# Fitting a nanobody to a CoA-binding protein

How does a binder grip a surface with so little to hold? This site on a CoA-binding protein from Deltaproteobacteria incertae sedis is largely loop and short stretches of helix. It offers small alanines, prolines, exposed backbone and scattered charges, so a nanobody must negotiate shallow nonpolar patches with polar groups right beside them.

The target sequence, possibly one domain of the protein: MAILTDDADIRRLLQAARVIAVVGVSTNPERTSHDIARRVLDAGRWRVHLVNPVYAGRELFGRPILASLAEVPEPVDIVDVFRRPDAVEPIVKDALAAGARAVWFQPGTENPEVIRRYADRLDLVTGACLGVMAGRAAGPGAP

The starting nanobody: DVQLVESGGGLVQPGGSLRLSCAASESGLSKYYMAWYRQGPGEQRELVAVINVKGGTKYADSVKGRFTISRDNAKNMVYLLMSNLRPEDTAVYYCNRVRGEPWGQGTQVTVSS

Modelled complex:
């Protein structure tokens, strides 16, 4: 279990992953969480689950938005987080309960206390945007 | 530090049924996704069935429609009901949290005529 900041380690995580859950996805196309979820889907290499209690029961990108990680019916490899730093710990706990391989803290979501507390429990990604890394995997010129 | 003990395996003829049990030494399983895995001779351990915190299930394609995972959180038990068993289901079966450690000893299932 480690804090992953190096591109090679992050790419290995993405190459091994099959299932990604995006937590904090927005239905508003102007929001970063909406754009990043779309980019991950457009890369075409991962099964994507969308999670946000605010929008639970609605559809986006041809799939339902779930109320919590607890409702995802399969093991998740990467939990991609779009929440304020003071709201991320419950998501890390849910990721542990689901047996996720990694939690990916999108820029602006990092909580140093949570990272320190959970770094020996699962892999934690910081300092990278999943949408950017997924775009590199789909080809040059990703945002 | 939860120990998991698998039981219920045995020798069974093709088409038969078995019910595997997974007992935890301590409470606390209710908050985790739980899973059954199996490892055949010379093979890697593979995921067979998963049950999430809310009771939702998913199965490997090779067992879909024949196996049923369930849980009894009050008893700290997880079960795998296996029906219409085939020789290729022969394996040691293990229960764990999804991506959990350590592994128990497993329970041997042998399907042979």
């Amino acid at each position: 279990m480690a804090i992953l900041t190096d591109d090679a380690d992050i790419r290995r995580l993405l190459q091994a992953a099959r299932v990604i859950a995006v937590v904090g996805v927005s239905t508003n196309p102007e929001r970063t969480s909406h754009d990043i979820a779309r980019r991950v889907l457009d890369a075409g290499r991962w099964r994507v689950h969308l999670v946000n209690p605010v929008y639970a029961g609605r559809e986006l990108f041809g799939r339902p938005i779930l109320a919590s990680l607890a409702e995802v019916p399969e093991p998740v490899d990467i939990v991609d987080v779009f929440r304020r730093p003071d709201a991320v710990e419950p998501i890390v706990k849910d990721a542990l309960a689901a047996g996720a391989r990694a939690v990916w803290f999108q820029p602006g979501t990092e909580n140093p206390e949570v990272i320190r507390r959970y770094a020996d429990r699962l892999d934690l990604v910081t300092g990278a945007c999943l949408g950017v890394m997924a775009g590199r995997a789909a080809g040059p010129g990703a945002p | 530090d939860v120990q998991l003990v698998e039981s219920g395996g045995g020798l069974v003829q093709p088409g038969g049924s078995l019910r595997l049990s997974c007992a935890a030494s301590e409470s606390g399983l209710s908050k985790y996704y739980m899973a059954w895995y199996r490892q055949g001779p010379g093979e890697q351990r593979e995921l067979v069935a998963v049950i999430n915190v809310k009771g939702g299930t998913k199965y490997a394609d090779s067992v879909k429609g024949r196996f049923t995972i369930s849980r009894d959180n009050a008893k700290n038990m997880v079960y795998l009901l296996m029906s219409n068993l085939r020789p290729e289901d022969t394996a040691v079966y293990y229960c764990n949290r999804v991506r959990g450690e350590p592994w128990g000893q497993g329970t041997q299932v042998t399907v042979s005529s």

All structures and binding effects here are computed, not measured. Numbering runs sequentially along each chain, without an antibody numbering scheme. Each variant is built on and compared with the baseline, the best design so far. Replacements are always in the binder.

## Y32L

Y32, in CDR1, rests against the target's helical A97. The replacement is predicted to be affinity-neutral, and the baseline stays. Leucine keeps the contact, suggesting that this small methyl group needs no aromatic partner.

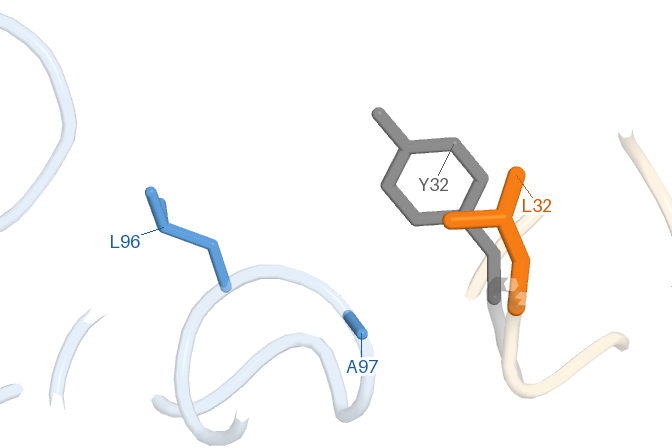
Y32L beside target L96 and A97, with the old side chain gray, the new one orange and target residues blue. Here and below, any dashes link polar atoms that lie close in one sampled model; the text follows the consensus of the predictions, so the two can differ.

## K31D and R99S

K31, in CDR1, only grazes target A97. R99, in CDR3, hydrogen-bonds to the backbone of target V76 and G99, forms a salt bridge with D77 and lies against R101. For this variant, predicted affinity falls sharply, and no reliable pose emerges. Serine lacks arginine's reach and charge, a plausible cause, but the pair cannot apportion the blame.

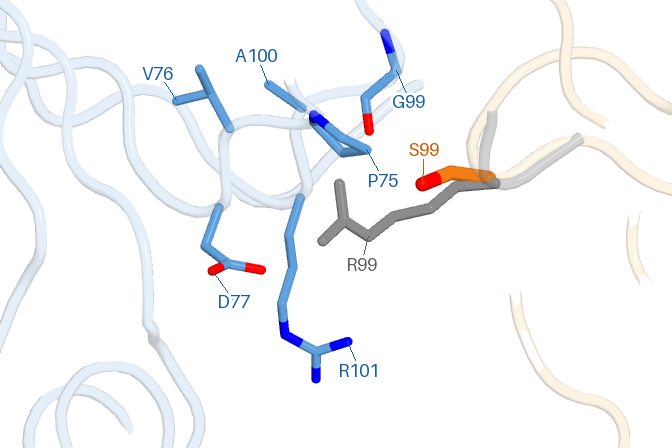
R99S, laid onto the baseline pose, near target V76, D77, G99 and R101.

## R99I

Now R99 alone changes, giving up the side chain that links the target's loop backbone and D77. Modelled binding drops steeply, leaving the nanobody without a convincing placement. Isoleucine can supply neither side-chain hydrogen bonds nor a salt bridge, so nonpolar bulk appears insufficient here.

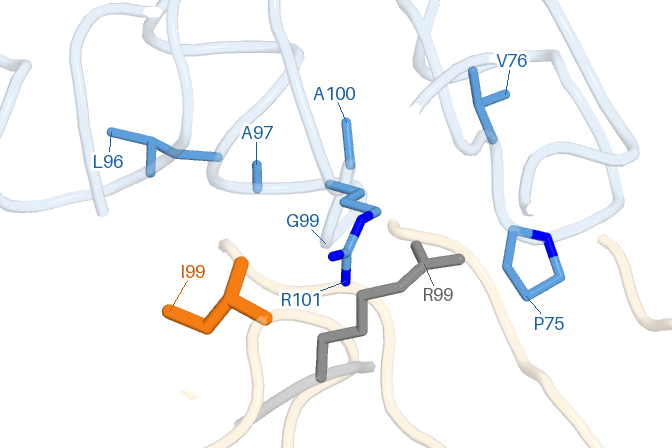
R99I, laid onto the baseline pose, near target V76, G99 and R101.

## Y33R and R99Y

Y33, in CDR1, hydrogen-bonds to the backbone of target L69 and V72, touches A98, and makes a backbone-to-backbone hydrogen bond with A97. It changes together with R99, the partner of target D77. The interface is expected to become much weaker, and the pose is uncertain. Losing R99 could account for that, so this says little about arginine at 33.

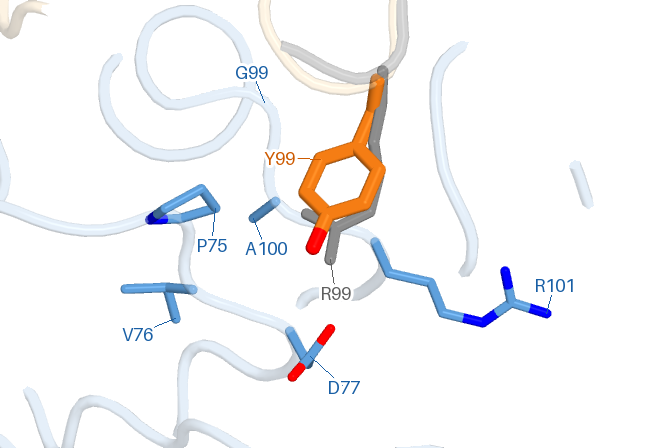
R99Y, laid onto the baseline pose, near target V76, D77, G99 and R101.

## Y33N

This replacement trades the ring at 33, which sits against target A98 and reaches the L69 and V72 backbone, for a short amide. The prediction is strongly affinity-reducing, with no dependable pose. Asparagine can form hydrogen bonds, but is probably too small and polar to fill the space.

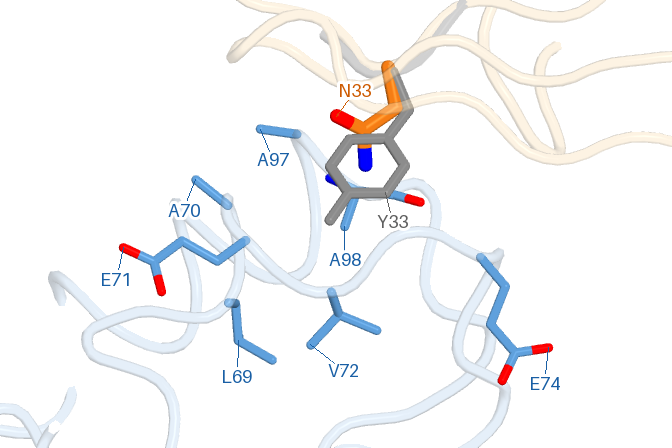
Y33N, laid onto the baseline pose, near target L69, V72, A97 and A98.

## N52R

N52, in CDR2, hydrogen-bonds to the backbone of target A70 and V72, where a helix gives way to a loop. With arginine, computed affinity falls far below the baseline, and the complex has no trustworthy arrangement. Arginine has donors to spare, but its length likely puts them in the wrong place.

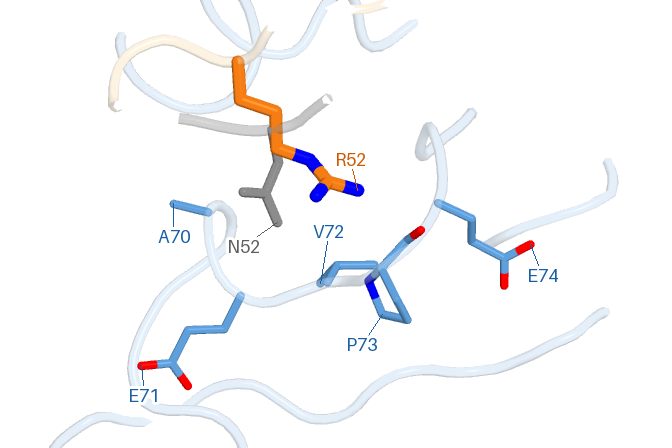
N52R near target A70, E71 and V72.

## Y33M

Methionine replaces the tyrosine that touches target A98 and bonds to the L69 and V72 backbone. Predicted binding rises, and this becomes the baseline.

M33 loses the side-chain hydrogen bonds but keeps the A98 contact and the backbone bond to A97. It also settles against target E74 and P75. A flexible, nonpolar chain seems to fit between loop and helix well enough to outweigh the lost bonds.

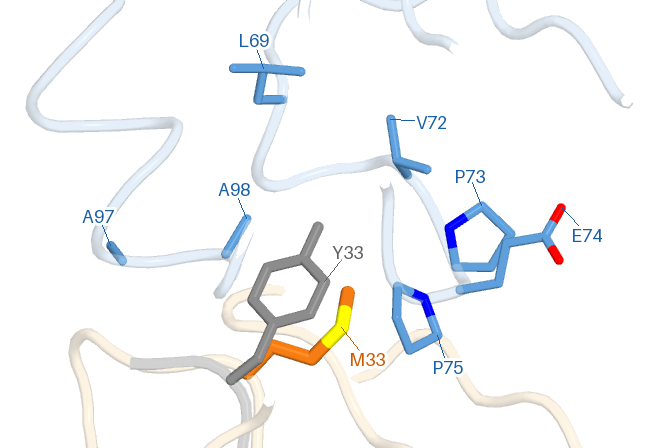
Y33M among target V72, E74, P75, A97 and A98.

## N52Q and T57D

In the new baseline, N52 bonds to the backbone of target A70, E71 and V72, while T57, also in CDR2, brushes P73. Under these replacements, the modelled interface becomes far weaker and loses its defined pose. Glutamine's extra carbon may misplace the amide, or aspartate may sit poorly near an acidic stretch. The two effects cannot be separated.

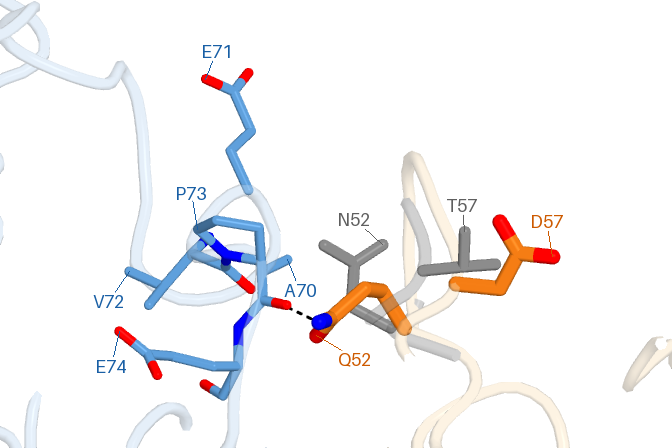
N52Q and T57D near the target stretch from A70 to E74.

## K58G

K58, in CDR2, lies along target E74, close to the like charge of R47. Removing its side chain is predicted to reduce affinity. Glycine only skims P73. The lost E74 contact, and perhaps added backbone flexibility, apparently cost more than any relief from repulsion gains.

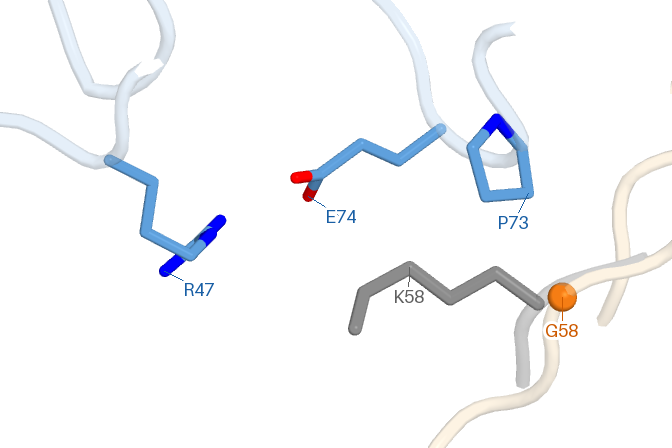
K58G near target R47, P73 and E74.

## Y32L with M33 in place

Y32 still leans on target A97, but now has methionine next door. Predicted affinity stays level, and the baseline keeps tyrosine. Leucine again covers A97, so this tolerance holds with either neighbour.

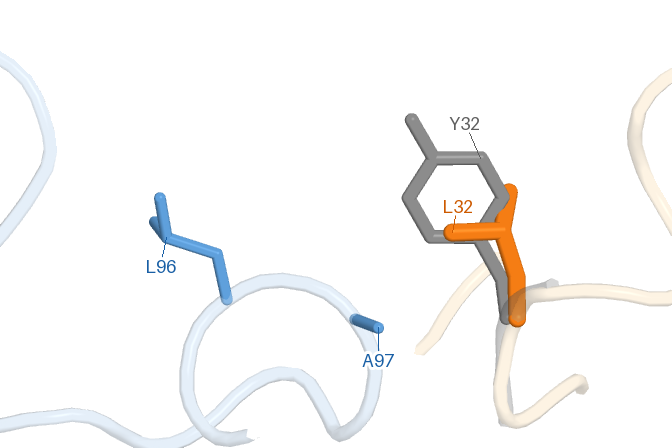
Y32L beside target L96 and A97.

## R99Q

Glutamine offers a neutral, polar substitute for R99, which pairs with target D77 and bonds to the V76 and G99 backbone, despite the nearby positive charge of R101. Computed binding drops heavily, with no credible pose. Hydrogen-bonding ability alone seems inadequate without arginine's length and charge.

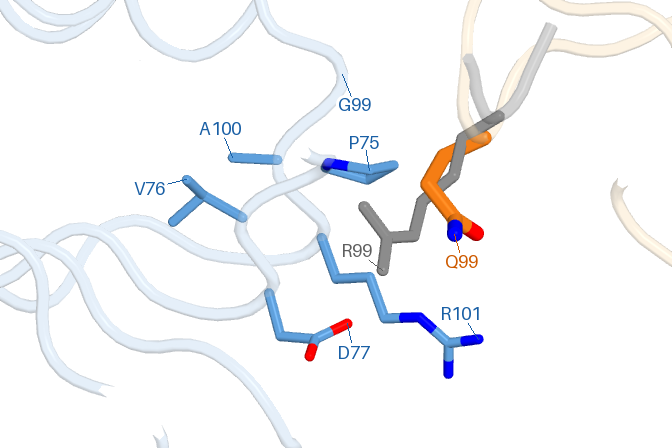
R99Q near target V76, D77, G99 and R101.

## N52E

An acid replaces the amide that bonds to the backbone of target A70, E71 and V72. The interface is predicted to weaken greatly, and the placement is unresolved. Charged glutamate cannot donate hydrogen bonds and may be repelled by E71 or E74. Like arginine and glutamine, it is also longer than asparagine.

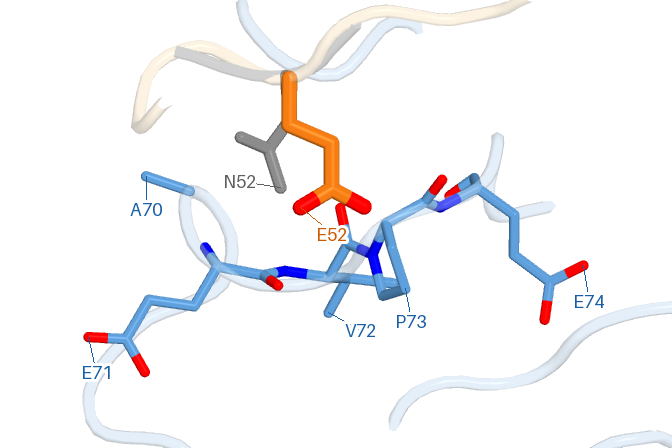
N52E, laid onto the baseline pose, near target A70, E71, V72 and E74.

## M33S

M33 nestles against target E74, P75 and A98, with its backbone bonded to A97. Serine is modelled as severely affinity-reducing and yields no reliable complex. It could in principle keep the backbone bond, so, as with asparagine, missing nonpolar bulk is the likely problem.

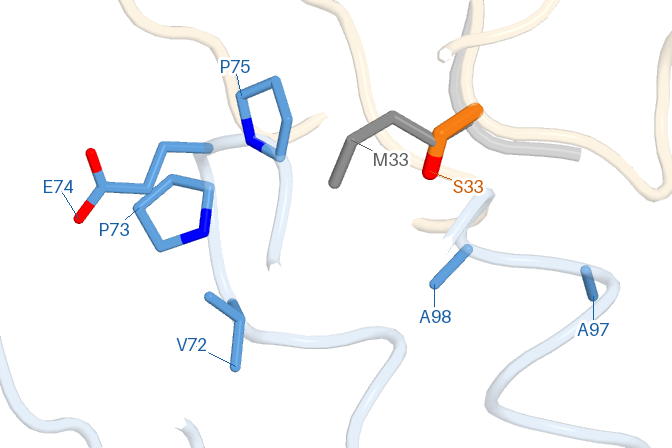
M33S near target E74, P75, A97 and A98.

## V53A and K54H

These CDR2 neighbours face a target helix: V53 just reaches A70, and K54 rests on A70 and E71. For this variant, predicted affinity rises, and both replacements enter the baseline. A53 and H54 touch the same residues as before, so the contacts do not explain the gain, and neither replacement can take the credit alone.

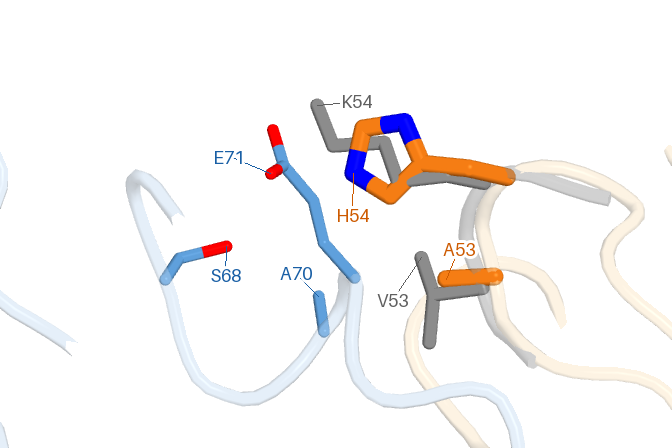
V53A and K54H beside target S68, A70 and E71.

## V98K

V98, in CDR3, sits against target P75 and G99. Given lysine, expected binding drops dramatically, and no pose is convincing. A long, charged side chain probably fits badly where compact valine meets a proline ring and a glycine.

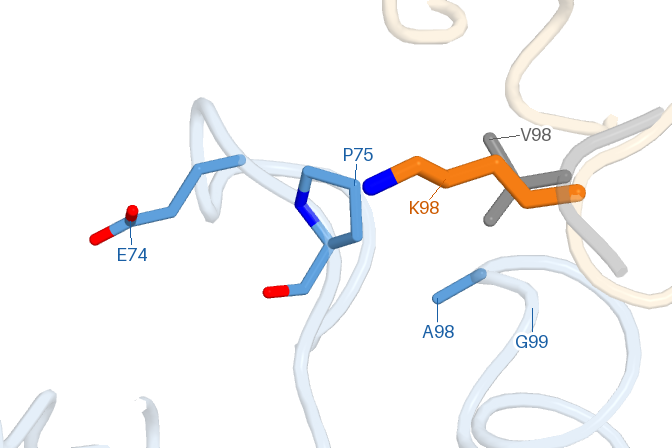
V98K, laid onto the baseline pose, near target E74, P75, A98 and G99.

## V50P

V50, in CDR2, also touches target P75. With proline there, the computed interface becomes stronger, and the replacement is carried forward.

P50 keeps the contact, and the binder's framework L47 regains a contact with P75 seen in the starting design. Binder K58 gains a backbone-to-backbone hydrogen bond with target P73, while losing a salt bridge to E74 that comes and goes between designs. Proline may reshape the local backbone so that its neighbours sit more snugly.

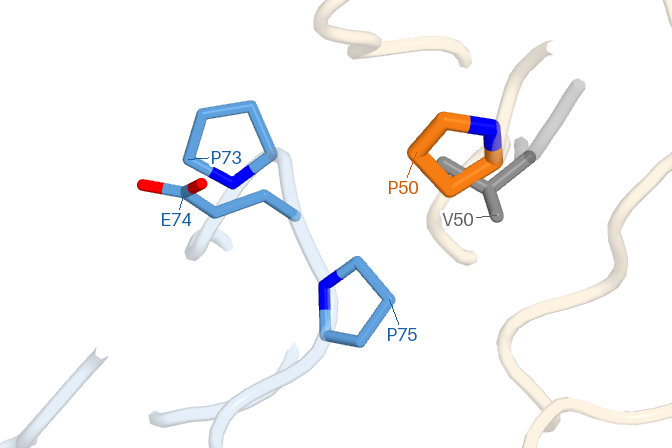
V50P beside target P73, E74 and P75.

## G56L

G56, in CDR2, makes only glancing contact with target P73. Leucine is predicted to lower affinity, so glycine stays. The new side chain merely grazes E71 and P73. It adds little packing and may strain a turn that suits glycine.

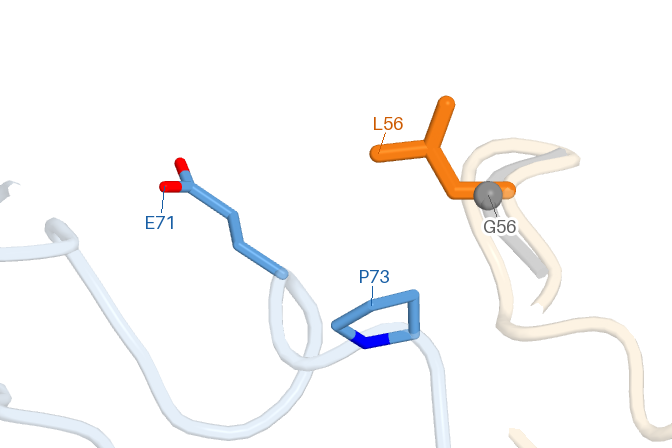
G56L near target E71 and P73.

## A53I

A53 lies at the edge of contact with target A70. With isoleucine, modelled affinity stays about level, and the baseline is unchanged. I53 presses against A70, but binder H54 loses its own contact there, so one interaction seems to be traded for another.

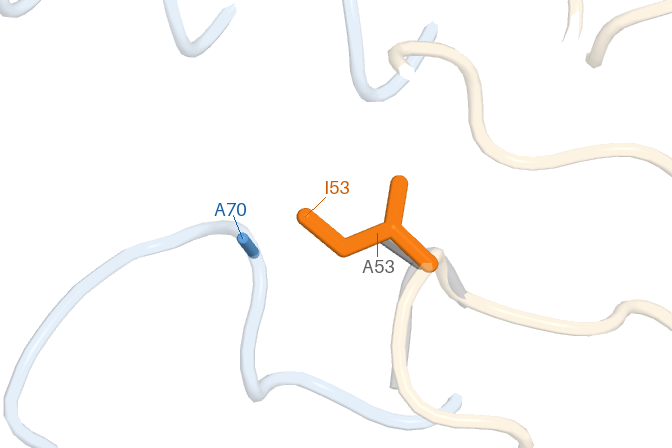
A53I beside target A70.

## What this target asks of a binder

The best design carries Y33M, V50P, V53A and K54H. It is predicted to bind far better than the start, with a confidently modelled interface.

Its sequence: DVQLVESGGGLVQPGGSLRLSCAASESGLSKYMMAWYRQGPGEQRELVAPINAHGGTKYADSVKGRFTISRDNAKNMVYLLMSNLRPEDTAVYYCNRVRGEPWGQGTQVTVSS

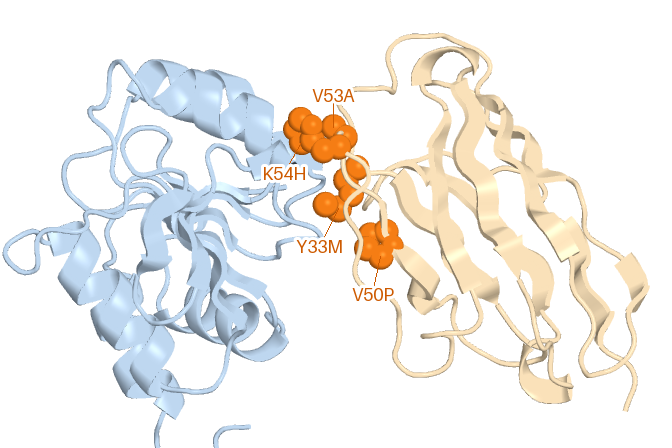
The final complex, with the target pale blue, the binder pale orange and side chains that differ from the start as orange spheres.

The predictions favor two polar anchors. Binder R99 reaches target D77 and the V76 and G99 backbone, while the short amide of N52 meets the backbone from A70 to V72. Every variant that changes either fares far worse.

They also favor nonpolar packing around target P75, supplied by binder M33, L47, P50 and V98. Position 33 does best with flexible methionine, and compact valine suits 98. K58 is worth keeping against target E74, as is the A53 and H54 pair beside A70 and E71. There is some freedom at 32, which accepts leucine, and at 53, which accepts isoleucine.

The replacements to avoid, on these predictions, are neutral residues at 99, longer side chains at 52, small polar ones at 33, lysine at 98, leucine at 56 and glycine at 58.